Interviewer: What is the target?

Designer: A bacterial protein annotated as a glutamyl-tRNA amidotransferase, possibly just one domain of it.

Interviewer: Here is the target sequence: MSQLADEIKKRMFAAMKAGNTAEKEILRVATGEITMTAARESRELSDEDVQGILRKMLKSVRETLPQADAESRATLELEESVLLSLLPKALSVDELVAALTSVADAIRSAPGEGPAMGAAMKALKSQGITAEAKTVTQAIQKIRS

And the starting design, a 64-residue minibinder: MDDDDDDESSENIAEWLATELEEVGVAFLRMAGKADNTSELRAAARAFVKQLEDLIEAAEYLSQ

Backbone model:
């Protein structure tokens, strides 16, 4: 059993006790996705698998945000915050620039942003760093400017 | 009726549980209504069962 899946459940219980309906609901969705995925694939999920589910949910929230009306936006921002709090801490643009120092020349000399992204993602993977593509893109742009 | 009083804790837990069960039931009907095949329906049913088990555990936790 995943320790992260158990943490999500315990946090949902705390949200129920606190009357935090919005947090309770996004956490219930997460536990449902975990259970459906495990059933669909006929296996138990690891913490890494659960992190993947949370990242997919986070991506969906972020893709919806630009189209949200004012009433929906507050809920989506709360959902984003909850999901981020369950994932490993993301590095800032400046922290990513620092982490990419070893490959900065390759990034600057790349023939375009796509090859630069490839070099950056390879370097971050070798350092064990997980980062969102949008943040990495901003770091690359800062390096290449 | 919002009730923080422990003197009627079993009745208040029952009312809380009924509310949460309704929400879980609505979530299940939504998932099942979108299921395109038996595998998806089975997965929705598994999630529903898990959410019910979690509510029972939550009721015990919150009554302490």
């Amino acid at each position: 059993m995943s320790q992260l899946a158990d943490e999500i459940k315990k946090r949902m219980f705390a949200a129920m006790k606190a009357g935090n309906t919005a947090e309770k609901e996004i956490l219930r969705v997460a536990t449902g996705e975990i259970t459906m995925t495990a059933a669909r694939e006929s296996r138990e999920l690891s913490d890494e698998d659960v992190q993947g589910i949370l990242r997919k949910m986070l991506k969906s929230v972020r893709e919806t945000l630009p189209q949200a009306d004012a009433e929906s936006r507050a809920t989506l921002e709360l959902e984003e915050s909850v999901l981020l709090s369950l994932l490993p801490k993301a590095l800032s643009v400046d922290e990513l620039v620092a982490a990419l120092t070893s490959v900065a020349d390759a990034i600057r000399s790349a023939p375009g942003e796509g090859p630069a992204m490839g070099a950056a993602m390879k370097a971050l993977k070798s350092q064990g760093i997980t980062a969102e593509a949008k943040t990495v893109t901003q770091a690359i742009q800062k390096i290449r400017s | 009726m919002d009730d923080d009083d422990d003197d009627e804790s079993s009745e208040n837990i029952a009312e809380w549980l009924a509310t949460e069960l309704e929400e879980v039931g609505v979530a299940f009907l939504r998932m099942a209504g979108k299921a395109d095949n038996t595998s998806e329906l089975r997965a929705a049913a598994r999630a529903f069962v898990k959410q019910l088990e979690d509510l029972i555990e939550a009721a015990e936790y919150l009554s302490q």

Where is the site?

Designer: On a helical face of the target, where greasy Met12, Phe13, Met16 and Met36 mix with basic Lys9, Lys17, Lys24 and Arg28. Every structure and binding outcome here is computed, not measured.

Interviewer: In the first trial, what affinity change is expected for D6G+E20H?

Designer: A decrease. The mutations remove acids from the binder's opening loop and first helix. Neither this variant nor the start docks convincingly, so contacts offer no explanation.

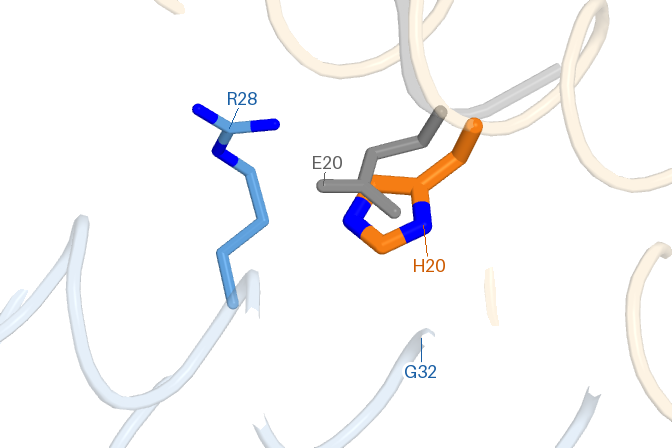
E20H near target Arg28 and Gly32, with the old binder laid onto the new pose; old side chains are gray, new ones orange and target residues blue. The close-ups each come from a single predicted structure, whose polar contacts are dashed; the description keeps to bonds found in a majority of the models.

Interviewer: Suppose I introduce E20Q+E40R. What happens to binding?

Designer: It is predicted to fall. Each helix loses an acid, which might suit a basic site poorly, but no reliable pose supports that.

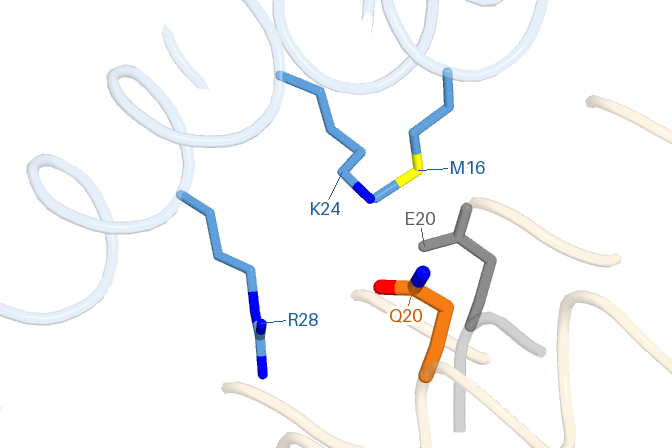
E20Q with target Met16, Lys24 and Arg28.

Interviewer: How would you describe the impact of R42G?

Designer: Negative, the prediction says. Glycine may loosen the second helix, though the placement remains uncertain.

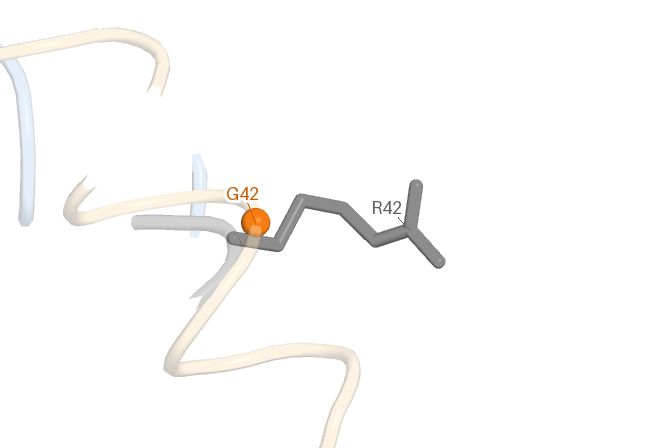
R42G, with no target residue near enough to draw.

Interviewer: Would E20I+A47V+K50H+A58D bind any differently from the current lead?

Designer: Yes, more weakly in the model. With mutations across both helices and no settled pose, I can't single one out.

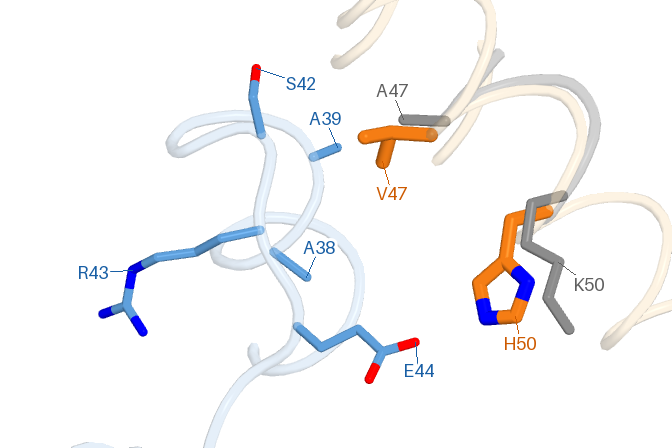
A47V and K50H near target Ala39, Ser42 and Arg43, with the old binder laid onto the new pose.

Interviewer: Evaluate R46L+A47R+A58E+L62R: better, worse or equivalent?

Designer: Worse, as predicted. The second helix gains charged side chains, but there is still no trustworthy interface to interpret.

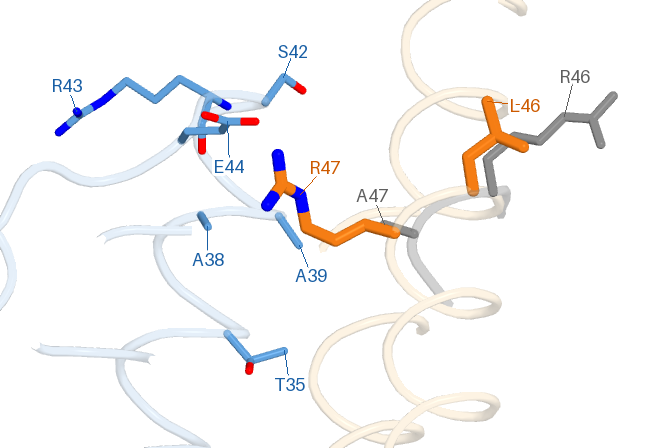
A47R and R46L near target Thr35, Ala39 and Arg43, with the old binder laid onto the new pose.

Interviewer: Tell me plainly whether M31H+K50Q helps or harms.

Designer: Neither, by the prediction. Each helix takes a different polar side chain, yet docking stays unresolved. The start remains the current lead.

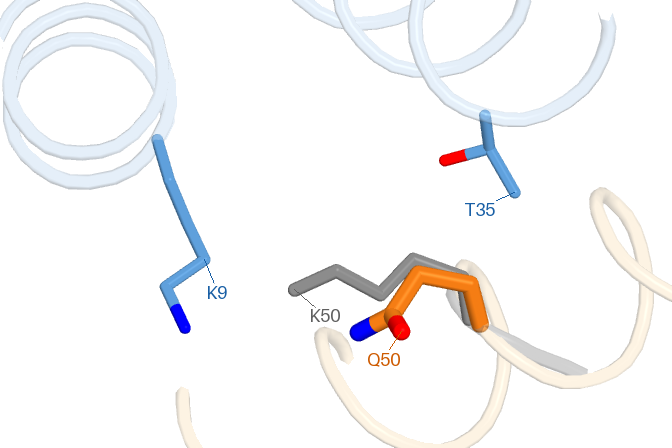
K50Q with target Lys9 and Thr35.

Interviewer: What affinity change is expected for W16V+A58L?

Designer: A large increase, and a confident pose appears. On the binder's second helix, Leu58 rests against target Phe13 and Met16, while Val16 on the first only grazes that methionine. Leucine plausibly fills a greasy patch that alanine cannot reach, though losing the bulky tryptophan may matter too. This becomes the current lead.

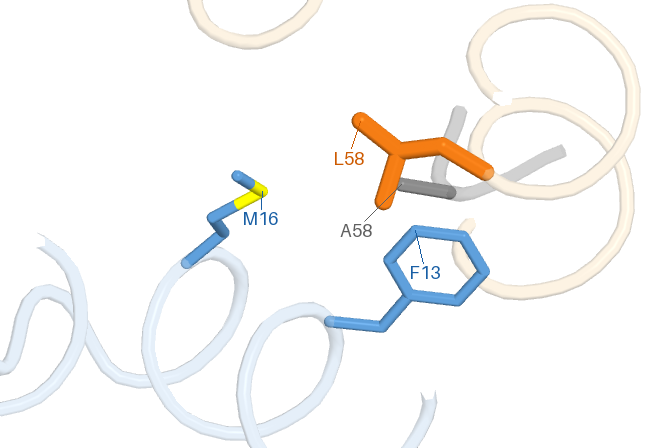
A58L with target Phe13 and Met16.

Interviewer: And if I introduce A43T+L58Y?

Designer: Predicted binding drops sharply, and the pose is no longer credible. In the current lead, binder Ala43 nestles against target Ala39 and Arg40, and Leu58 against Phe13 and Met16. Both replacements are larger and more polar, so either could spoil a close fit.

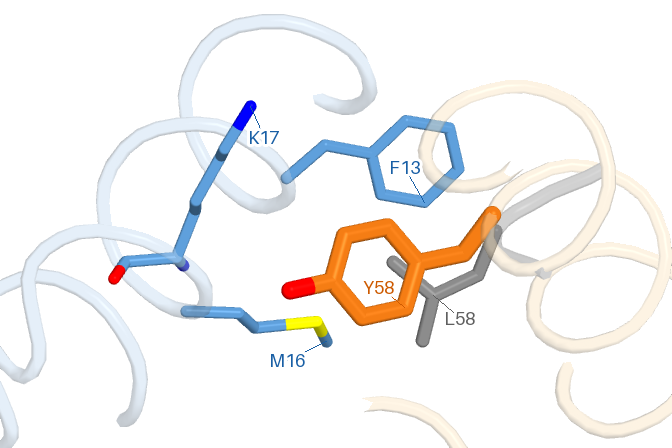
L58Y with target Phe13, Met16 and Lys17.

Interviewer: What is the impact of D2N+T19D?

Designer: Positive in the model, so both are kept. Neither the loop position nor the first-helix position holds a steady contact before or after, so contacts don't explain the gain.

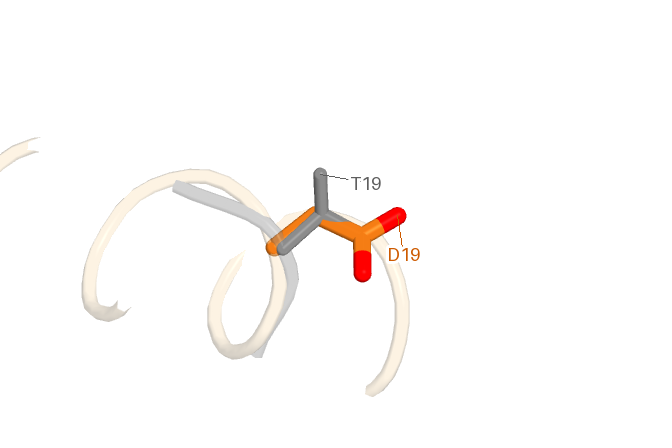
T19D, with no target residue near enough to draw.

Interviewer: Would K50R change how it binds?

Designer: Yes, it is expected to bind more weakly. Binder Lys50, on the second helix, lies against target Thr35 and close to the like-charged Lys9. Arginine keeps the first contact and loses the second, which sounds favorable, so the cause is unclear.

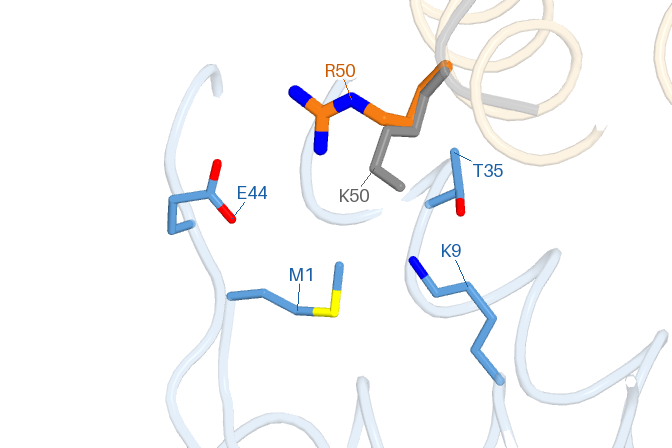
K50R with target Lys9, Thr35 and Glu44.

Interviewer: E20H alone: better, worse or equivalent?

Designer: Better, by the prediction, and it carries forward. Binder Glu20 touches target Met16 and forms a salt bridge with Arg28. Histidine instead hydrogen-bonds to Arg28 and packs against it, Met12 and Met16. Binder Val16 also settles onto Met16, and Asp19 pairs with target Lys24, despite nearing the acidic Glu25. The ring seems to suit this partly greasy spot. Its earlier loss came alongside D6G, in a binder without a settled pose.

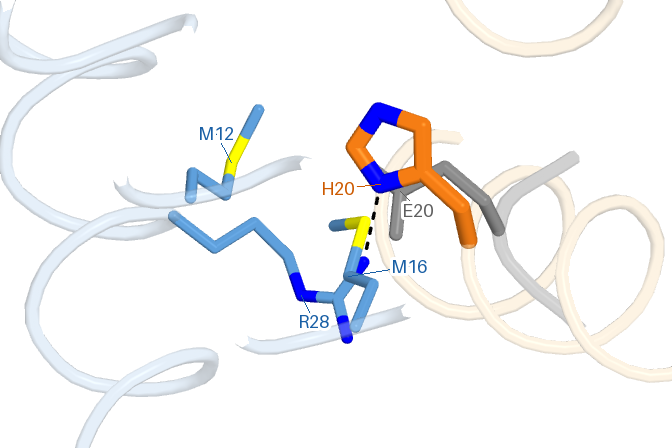
E20H with target Met12, Met16 and Arg28.

Interviewer: Does V16M+L62A help or harm?

Designer: It harms predicted binding badly. The binder's new methionine touches target Met16 as valine does, but trimming Leu62 on the second helix removes its contact with target Lys17. Binder Asp19 also loses its salt bridges to Lys24 and Arg28, although binder Glu23 picks up Lys24. Either mutation could be responsible.

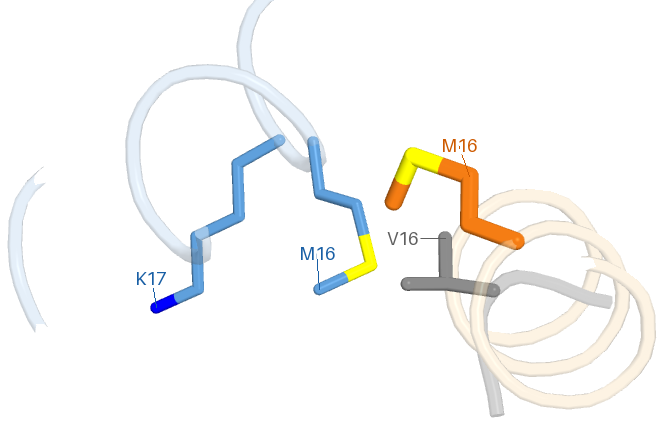
V16M with target Met16 and Lys17.

Interviewer: What change is expected for D19P?

Designer: A large decrease. Binder Asp19 bridges target Lys24 and Arg28, whereas proline makes no lasting contact. Binder His20 loses its hydrogen bond to Arg28, and Gln51 leaves target Thr35; a new salt bridge from binder Glu23 to Arg28 apparently cannot compensate. Proline probably distorts the helix as well as removing the charge.

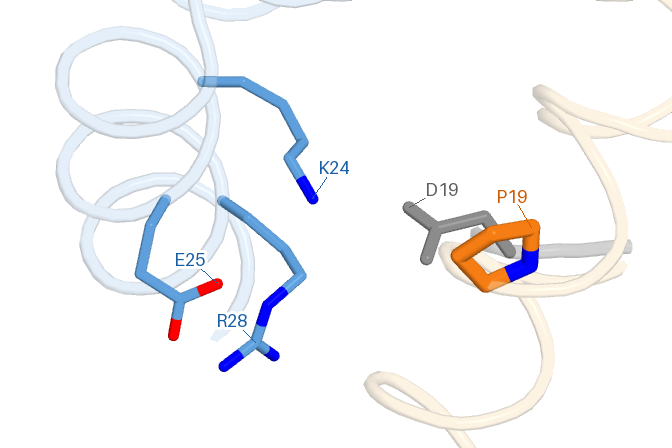
D19P with target Lys24, Glu25 and Arg28.

Interviewer: What happens if I introduce M31H by itself?

Designer: Modelled binding increases, giving a new current lead. On the first helix, binder Met31 only brushes target Met36, while histidine packs against it. Binder Glu23 also no longer sits near target Glu25. Closer packing and less repulsion may both contribute.

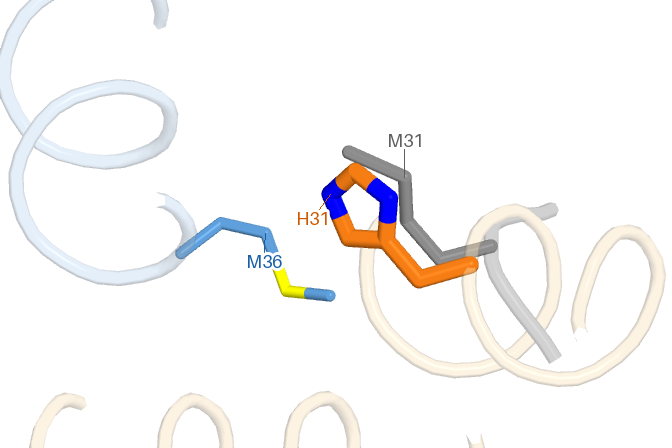
M31H with target Met36.

Interviewer: How would you describe the impact of E8L+E23Y+V26R+K50Q?

Designer: Positive, as computed, and all are kept. In the binder's loop, Leu8 reaches target Lys17, where glutamate has no steady contact. Tyr23 lies against target Arg28 as Glu23 does, and position 26 stays uninvolved. Gln50 keeps target Thr35 without placing a positive charge beside Lys9, and binder Asp19 no longer crowds Glu25. The credit can't be divided.

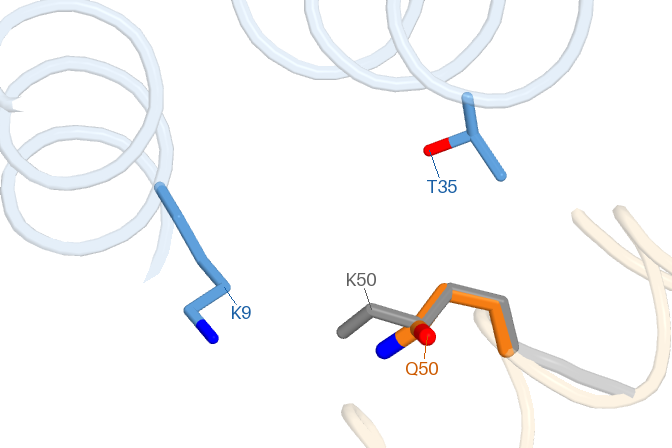
K50Q with target Lys9 and Thr35.

Interviewer: Would Q51S+E53K bind any differently?

Designer: Essentially no, says the model, so the current lead stands. On the second helix, serine only skims target Thr35, which Gln51 packs against, and position 53 has no steady contact either way. A new hydrogen bond from binder Arg46 to target Ser42 may offset the lost packing.

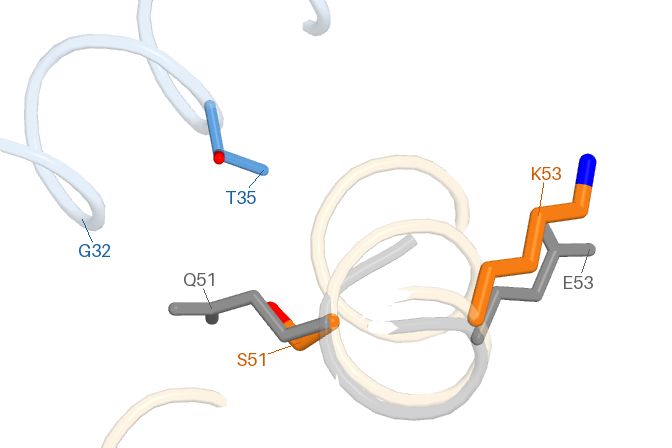
Q51S and E53K with target Gly32 and Thr35.

Interviewer: Which design is best overall?

Designer: The one carrying D2N+E8L+W16V+T19D+E20H+E23Y+V26R+M31H+K50Q+A58L. It has a confident modelled interface and is predicted to bind far better than the start.

Its sequence is: MNDDDDDLSSENIAEVLADHLEYVGRAFLRHAGKADNTSELRAAARAFVQQLEDLIELAEYLSQ

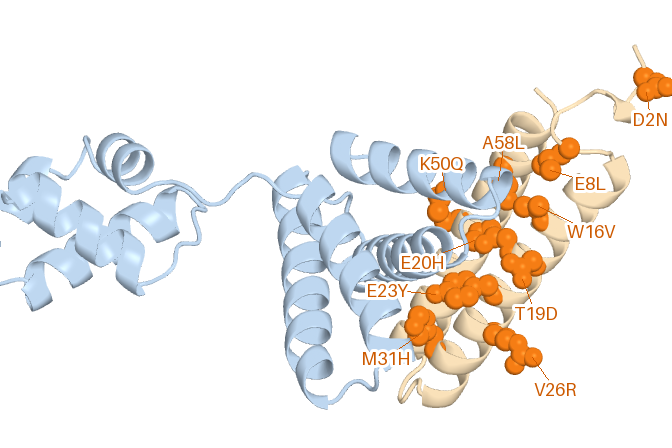
The final complex, with the target pale blue, the binder pale orange and side chains that differ from the start as orange spheres.

Interviewer: So what does this target want from a binder?

Designer: The predictions favor a hydrophobic center with acids placed beside the target's basic residues. Binder Leu58 and Val16 cover target Met16, with Leu58 and Tyr61 against Phe13. Binder Leu8, Tyr61 and Leu62 pack along target Lys17. Histidine suits binder position 20, against Met12, Met16 and Arg28, and position 31, against Met36.

Around these, binder Asp19 pairs with target Lys24 and Arg28, Asp7 with Lys17, and Asp54 and Glu57 with Lys9. Small Ala43 and Ala47 sit close to the target's stretch from Thr35 to Arg40, and neutral Gln50 rests on Thr35. Of these, only positions 19, 20, 31 and 50 are probed singly.

The predictions argue against proline at 19 and arginine at 50. They also disfavor enlarging positions 43 and 58 together, and lengthening 16 while trimming 62.